Researcher: The binder covers a patch of helix and adjoining loops, largely hydrophobic with arginines alongside, on a target called Secreted Protein.

The target sequence is: MAVTPLSGARVLGLDTLVRLQRELRGPGADGPRRLPVPDGMTAPLGCDAVAVPARFGPLVMPRLPRVGCVYADQAHWWWIVPSDSDYALDWPAPAHYAAGAVVPEAPRLPGLIHRPDGTVPYTPPIPLYLALCRLTGTTPAWSRPVSA

The starting 68-residue minibinder is: SLANVPLDEVADLILAANEAQRAVILKEVNPKYTDGQSRQAARIFTQHIKDGGSRDDLEFMVEAVKQQ

Predicted starting complex, target first:
């Protein structure tokens, strides 16, 4: 029998609350809207996304060696990546990383514009990052500044 | 010091190395890296290689290390 503290460590950090929310929430539950996994696919590594303004989308695509699921609306293109693919990468503006593949409030979800042949939806995140660096003239960086 | 070694030769060393060795190589490419920065860069290089990433992108990554 596991022993749990009576108060359950009642000083919960934001990270703990987010983790608990993720564990309790199922697909399509009450909560922020997420990009869906298409029928016939599984996401064994979870789903995050990288977004760019839509005008960049066609410029990114030819630079990628492999492309997973890509979603688009009039404002943005989104590539699905494994969860926690942002750990060390400084995504260059105007790209941004969307944890949980959460999308902005809008009347409609972005539509699927590219589907890979396989059963998983992933674009490799490092080639995607490097393509964005080349397009924006940004030197790649993968170390967060550390306090001394 | 590997700071003045051509990008393609550094890439060859990295491809032949394991992750721990890559941290050492990258510290020699940019001695300003802390040990933590070197290990983090080595993880990224290792993931790129595991994913079948291109040689051109690997050299781009080496160049980025030199410039940081």
């Amino acid at each position: 029998m596991a022993v749990t503290p009576l108060s359950g460590a009642r000083v919960l950090g934001l990270d703990t609350l987010v983790r608990l929310q993720r564990e309790l929430r199922g697909p399509g539950a009450d909560g922020p809207r997420r990009l869906p996994v298409p029928d016939g696919m599984t996401a064994p590594l979870g789903c995050d996304a990288v977004a760019v303004p839509a005008r960049f989308g066609p410029l990114v695509m030819p630079r990628l060696p492999r492309v997973g699921c890509v979603y688009a609306d009039q404002a943005h293109w989104w590539w699905i990546v494994p969860s926690d693919s942002d750990y060390a990468l400084d995504w260059p503006a105007p790209a941004h990383y969307a944890a949980g593949a959460v999308v902005p409030e809008a009347p409609r979800l972005p539509g699927l514009i590219h589907r890979p042949d396989g059963t998983v939806p992933y674009t490799p995140p490092i080639p995607l990052y490097l393509a964005l660096c080349r397009l924006t003239g940004t030197t790649p960086a993968w170390s967060r500044p550390v306090s001394a | 010091s590997l700071a003045n070694v051509p990008l393609d030769e550094v890439a060859d060393l990295i491809l032949a190395a394991n992750e721990a060795q890559r941290a050492v190589i990258l510290k020699e490419v940019n001695p300003k890296y802390t040990d933590g920065q070197s290990r983090q860069a080595a993880r990224i290089f290792t993931q790129h290689i595991k994913d079948g990433g291109s040689r051109d992108d690997l050299e781009f990554m080496v160049e980025a290390v030199k410039q940081q």

How do they meet?

Modeller: Binder helices 3 and 4 lie against target I126, L130, P140 and W142. All structures and outcomes here are computed rather than measured, and real binding may differ.

Researcher: The first round mutates the binder with F45V in helix 3 and A64T in helix 4. What happens?

Modeller: A large predicted loss, with no reliable placement of the binder. Both original residues touch target W142, and A64 also meets target P140. Valine removes an aromatic ring and threonine adds polar bulk, so either could spoil the fit.

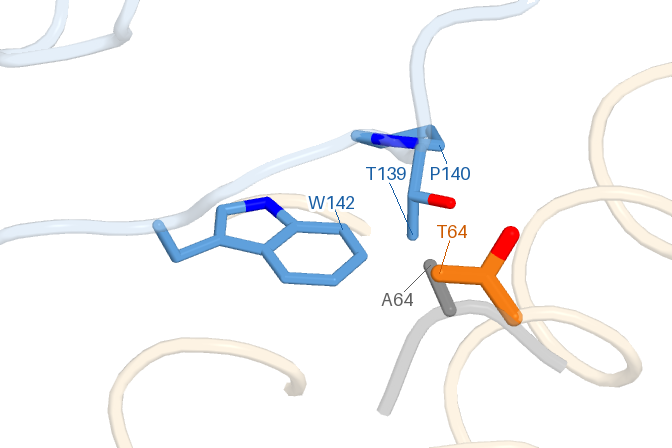
A64T is shown with the old side chain gray, the new one orange, and target T139, P140 and W142 blue. Only one of the repeated predictions is pictured each time, with dashes for its possible hydrogen bonds; the description keeps to bonds found in a majority of the models.

Researcher: What about Q21E in helix 2 and Q40F in helix 3?

Modeller: The calculation favors them, and both enter the current lead. Binder Q40 rests against target Y87 and A88, while F40 reaches A88, W142 and P145. A ring plausibly suits those nonpolar neighbors. Position 21 makes no lasting contact, though its contribution isn't separated out.

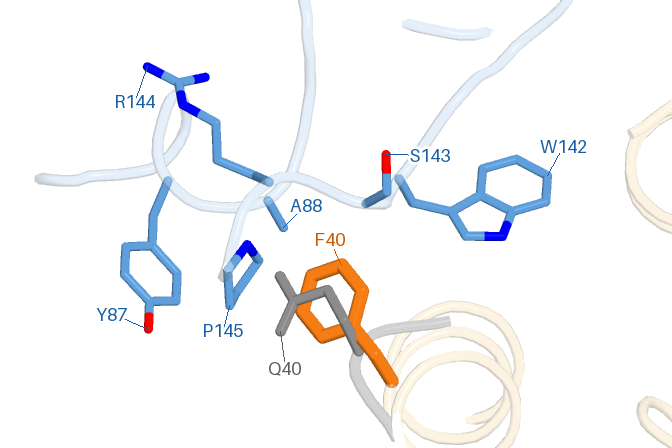
Q40F is shown with target Y87, A88, W142 and P145.

Researcher: And A41M, I44L and F60M?

Modeller: Strongly disfavored. In helix 3, A41 grazes target W142 and I44 sits against it. F60, in helix 4, nestles among target L130, C133, R134 and P140. The variant has no dependable pose, so blame can't be assigned.

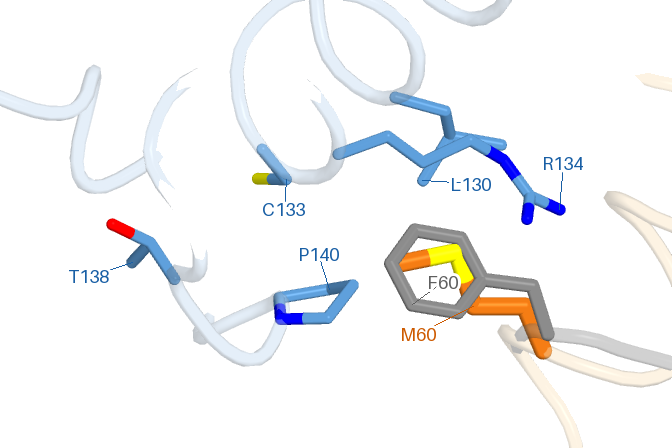
F60M is shown with target L130, C133, R134 and P140.

Researcher: How about A41K with F60H?

Modeller: These are predicted to be very harmful, leaving the binding mode unresolved. Lysine brings charge near target W142, and histidine puts a more polar ring by target L130. Either may be costly to bury.

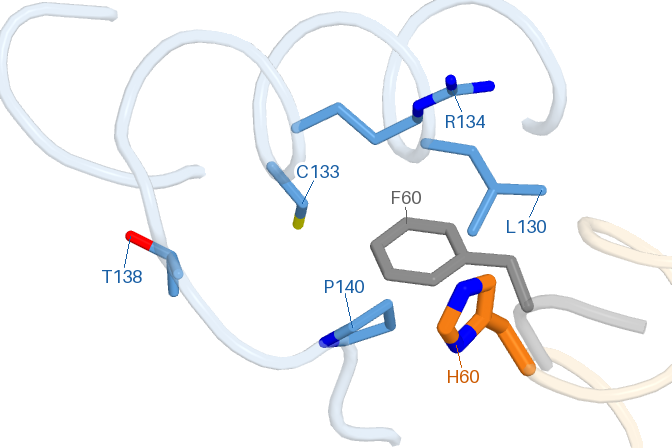
F60H appears beside target L130, C133, R134 and P140.

Researcher: Q47M, G53A and F60M?

Modeller: A large predicted loss, without a trustworthy pose. Beforehand, binder Q47 lies on target I126 and loop residue G53 brushes target P127. Flexible methionine may replace F60's flat ring poorly, but it isn't tested alone.

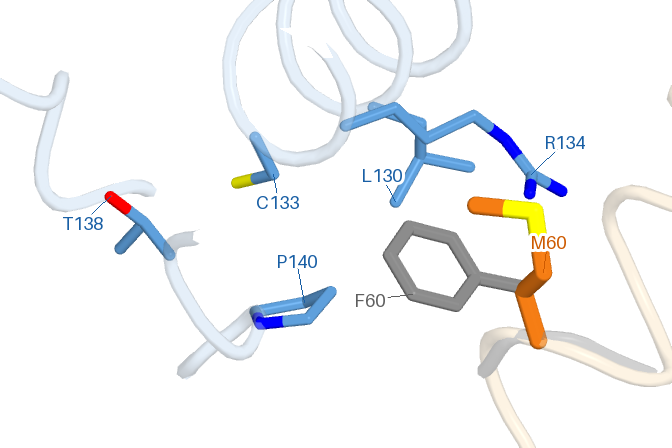
F60M is overlaid on the earlier pose, near target L130, R134 and P140.

Researcher: What do F60G and Q67E do?

Modeller: The calculation strongly disfavors them and settles on no clear complex. Binder Q67 only skims target T139, whereas glycine deletes the whole F60 side chain, which seems the likelier cause.

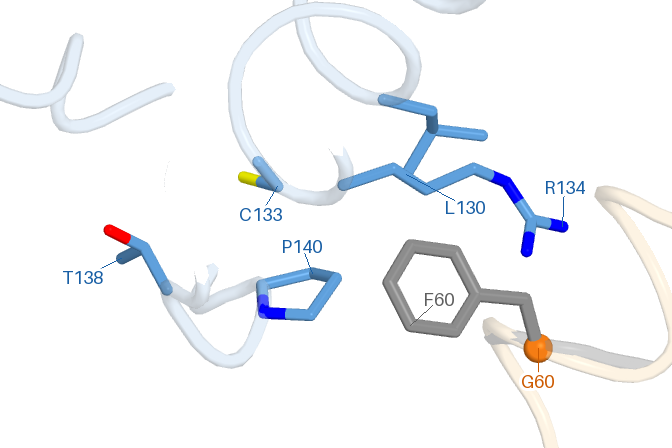
F60G is overlaid on the earlier pose, near target L130, C133 and P140.

Researcher: D57E in helix 4, with Q68I at the binder's tip?

Modeller: A large predicted loss, and the binder sits differently. D57's packing on target L130 and salt bridge to R134 give way to E57 contacts with target P65 and R66. Isoleucine can't make Q68's hydrogen bond to the target P140 backbone, and instead meets target I126, Y129, A141 and W142. Those polar links may help set the orientation.

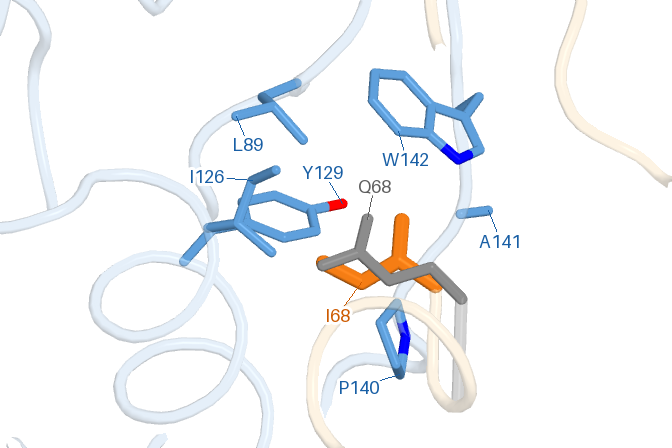
Q68I is shown with the old binder laid onto the new pose, near target I126, Y129, A141 and W142.

Researcher: A20E and E28Q in helix 2, plus H48F in helix 3?

Modeller: A predicted gain, and all three join the current lead. Binder H48 contacts target I126, while F48 spans I126, P127 and L130, probably a better match for that greasy surface. Binder F40 also picks up target R144, and I44 picks up target I126. The helix 2 positions lack steady contacts, but the gain belongs to the set.

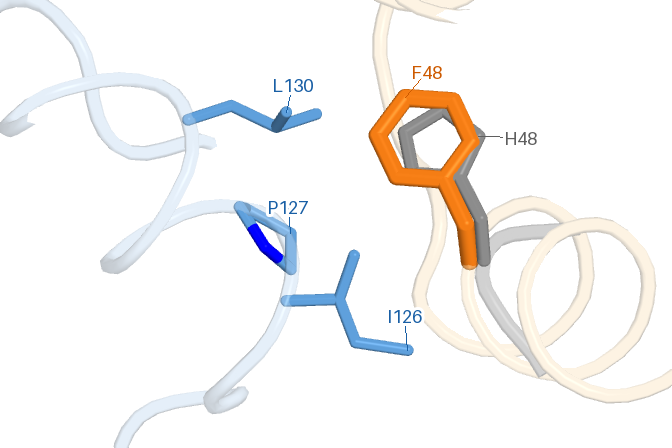
H48F is shown with target I126, P127 and L130.

Researcher: What follows from D51E and D57L?

Modeller: They are predicted to be very harmful, and no convincing pose emerges. Binder D51 has a backbone hydrogen bond with target R66 and touches P124. Glutamate may fit less well there, and leucine can't keep D57's salt bridge to target R134.

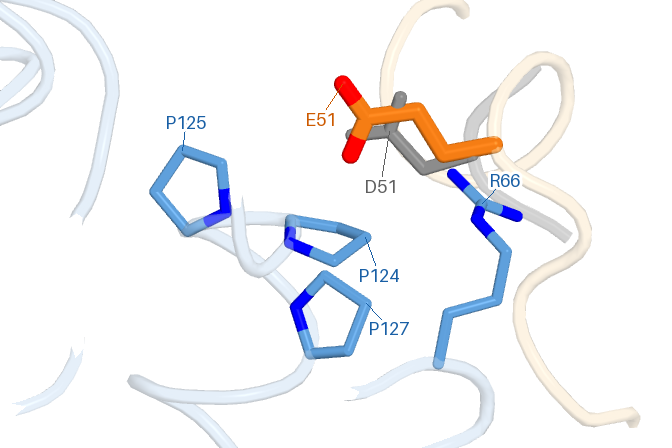
D51E is overlaid on the earlier pose, near target R66, P124 and P127.

Researcher: F48Y with Q68R?

Modeller: Strongly disfavored. Y48 keeps the contacts with target I126, P127 and L130, while R68 trades the hydrogen bond to target P140 for contact with A141. The lost bond, or a hydroxyl in nonpolar surroundings, could be responsible.

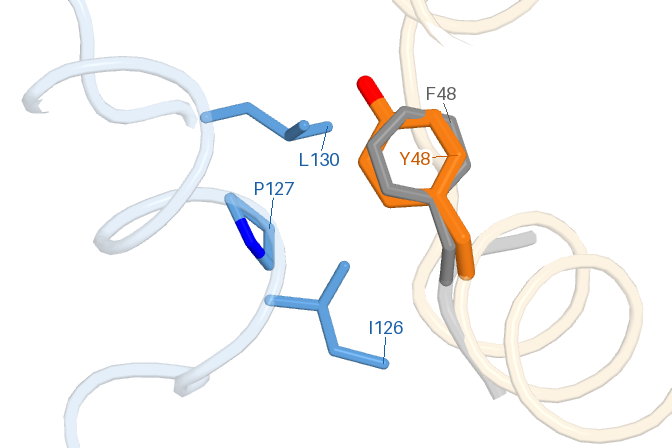
F48Y appears beside target I126, P127 and L130.

Researcher: Y33F in a loop, with F40Q and D51Y?

Modeller: The predicted loss is large. Q40 hydrogen-bonds to the target Y87 backbone but gives up the ring's packing on W142, R144 and P145. Y51 retains the bond to target R66 but leaves P124, F33 loses a faint touch on target W142, and binder Q47 leaves target I126. New contacts between binder Q37 and target S143 apparently don't compensate.

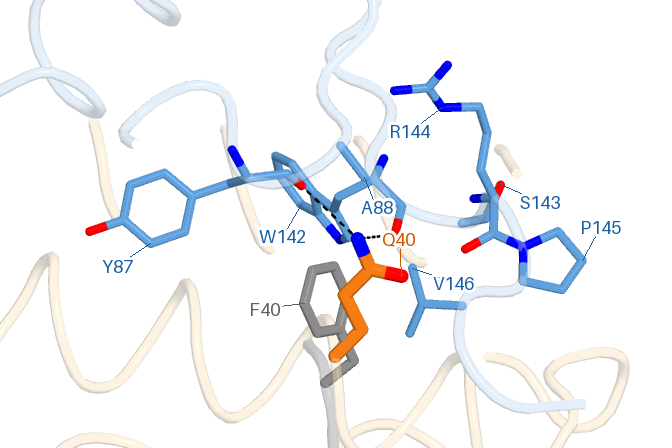
F40Q is shown with target Y87, W142, R144 and P145.

Researcher: L7D and L15E, in helix 1?

Modeller: They are predicted to be helpful, and the current lead takes both. Neither position steadily touches the target, before or after. Elsewhere, binder F40 adds target S143 and D51 adds target P127. Acids may suit solvent-facing sites better than leucines, but the contacts don't really explain this gain.

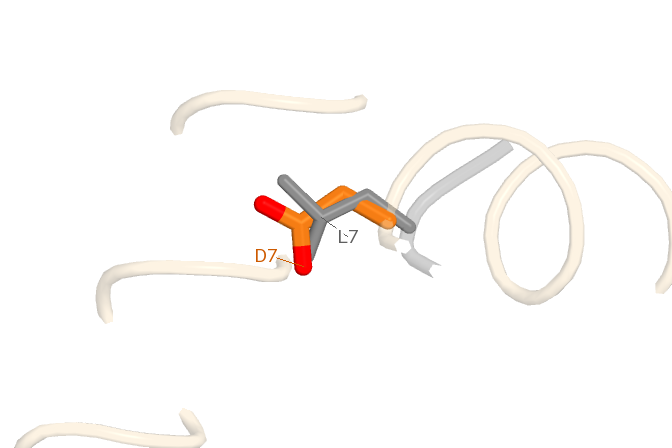
L7D is shown with no target residue close enough to draw.

Researcher: T46A with F60L?

Modeller: A large predicted loss. Position 46 stays off the interface, while L60 keeps target R134 and P140 but loses L130 and C133. Leucine is hydrophobic, yet seems too small to span the site.

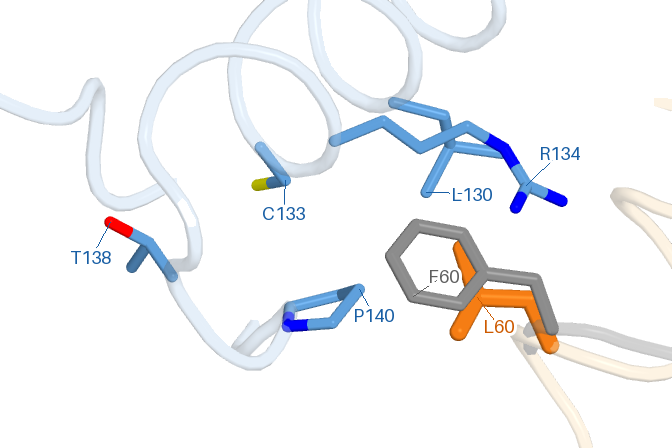
F60L is shown with target L130, C133, R134 and P140.

Researcher: How does the round with R39L and D57E go?

Modeller: The calculation strongly disfavors it. L39 removes a positive charge from helix 3 near target R144. E57 forms salt bridges with target R63 and R134 but leaves L130. Although the charges look better matched, the shorter aspartate's fit may matter more.

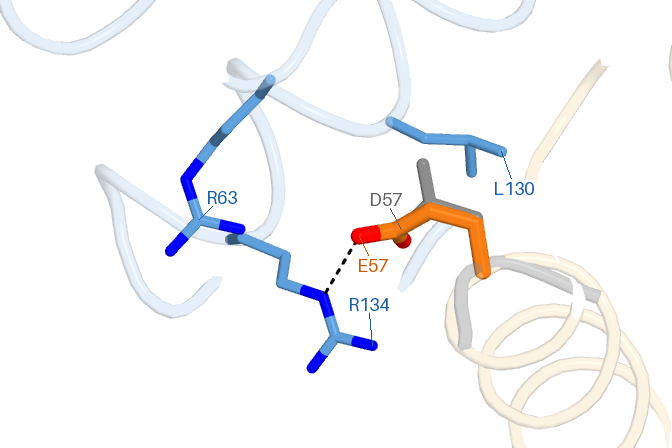
D57E is shown with target R63, L130 and R134.

Researcher: I44M, D57G and F60I?

Modeller: Very harmful in the prediction, with no credible docking. Binder I44's packing on target I126 and W142, D57's salt bridge and F60's ring are all put at risk together, so no single cause stands out.

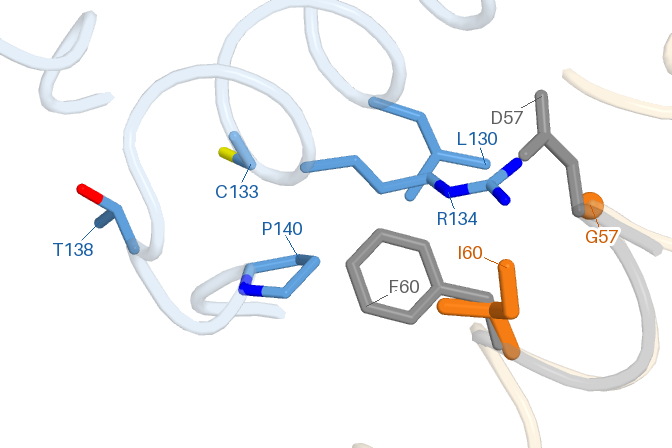
F60I and D57G are shown with target L130, C133, R134 and P140.

Researcher: F40H and F60L?

Modeller: A predicted loss, though a milder one. H40 touches target Y87 and W142 and bonds to the Y87 backbone, but loses A88 and S143 through P145. L60 again misses target L130 and C133. Binder Y33 gains a hydrogen bond to target W142, and the new bonds may soften the cost.

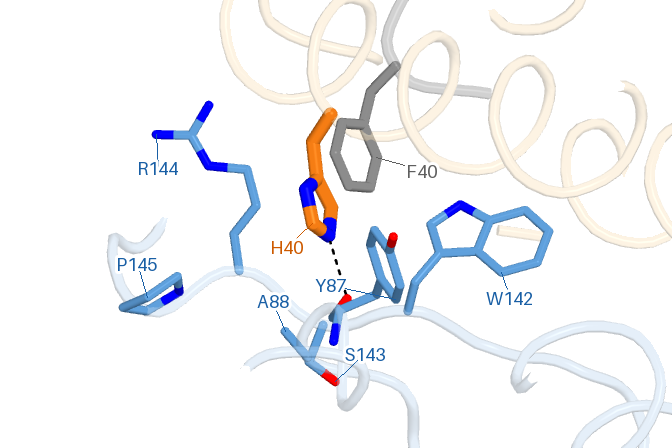
F40H appears beside target Y87, A88, W142 and P145.

Researcher: F60L with its neighbor M61I?

Modeller: Strongly disfavored. L60 has the same reduced reach, and position 61 keeps target L130 but loses W142, suggesting that methionine's length bridges the two. Binder Q68 gains target W142, while F40 loses target A88, S143 and R144.

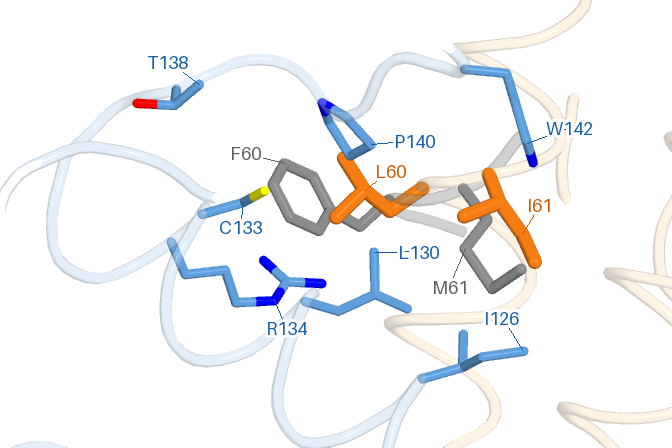
F60L and M61I are shown with target L130, C133, P140 and W142.

Researcher: A64V and Q68F?

Modeller: The prediction is a large loss. V64 adds target W142 to its P140 contact, while F68 swaps the hydrogen bond to target P140 for packing on S143. Binder F40 loses target S143, D51 its salt bridge to target R66, and D56 its backbone hydrogen bond with target R134. Extra bulk here may nudge the whole interface.

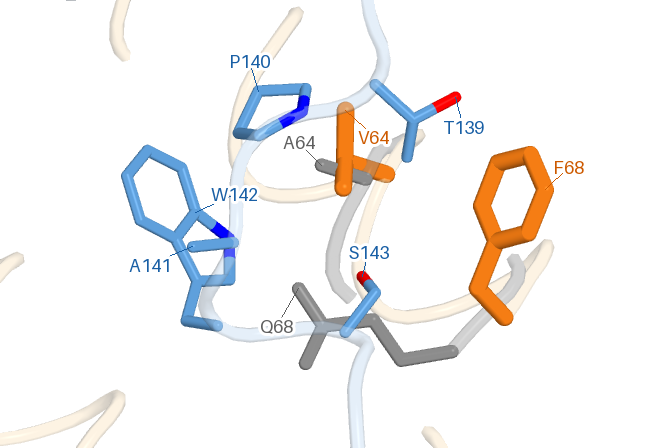
A64V and Q68F are shown with target P140, W142 and S143.

Researcher: F40D with G53I?

Modeller: The pair is predicted to be very harmful, and the pose becomes uncertain. Aspartate puts charge where F40's ring covers target W142 and P145. Isoleucine may strain the loop where G53 lightly touches target P65.

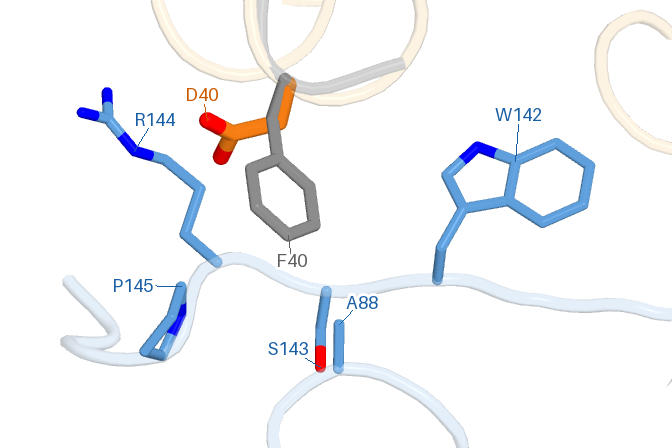
F40D is overlaid on the earlier pose, near target A88, W142 and P145.

Researcher: Which design comes out best?

Modeller: The one carrying L7D, L15E, A20E, Q21E, E28Q, Q40F and H48F. It is strongly favored over the start, with a confidently predicted interface.

Its sequence is: SLANVPDDEVADLIEAANEEERAVILKQVNPKYTDGQSRFAARIFTQFIKDGGSRDDLEFMVEAVKQQ

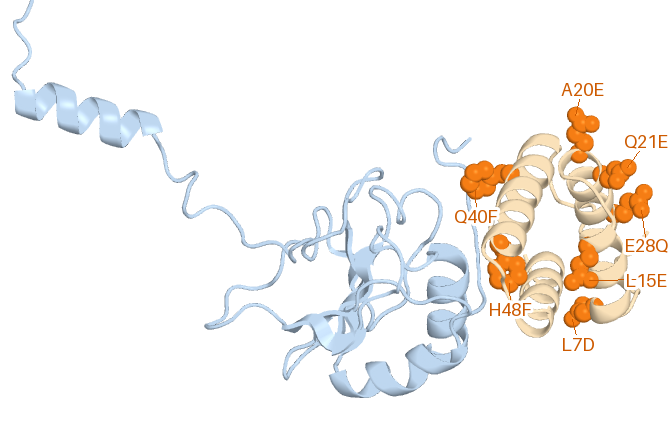
The final complex shows the target in pale blue and the binder in pale orange, with side chains that differ from the start as orange spheres.

Researcher: So what does this target want from a binder?

Modeller: Since the mutations come in groups, each position's role is inferred. The predictions favor phenylalanine at binder position 40, against target W142 through P145; at 48, over target I126, P127 and L130; and at 60, among target L130, C133, R134 and P140. Hydrophobic binder residues I44, F45, M61 and V65 surround target W142, with a small A64 against target P140.

Around that core, they favor binder aspartates 51 and 57 pairing with target R66 and R134, binder Q68 bonding to the target P140 backbone, and acids at binder positions 7 and 15, away from the interface. They disfavor combinations that shrink the three rings or make them polar, replace D57 even with glutamate, or crowd positions 64 and 68.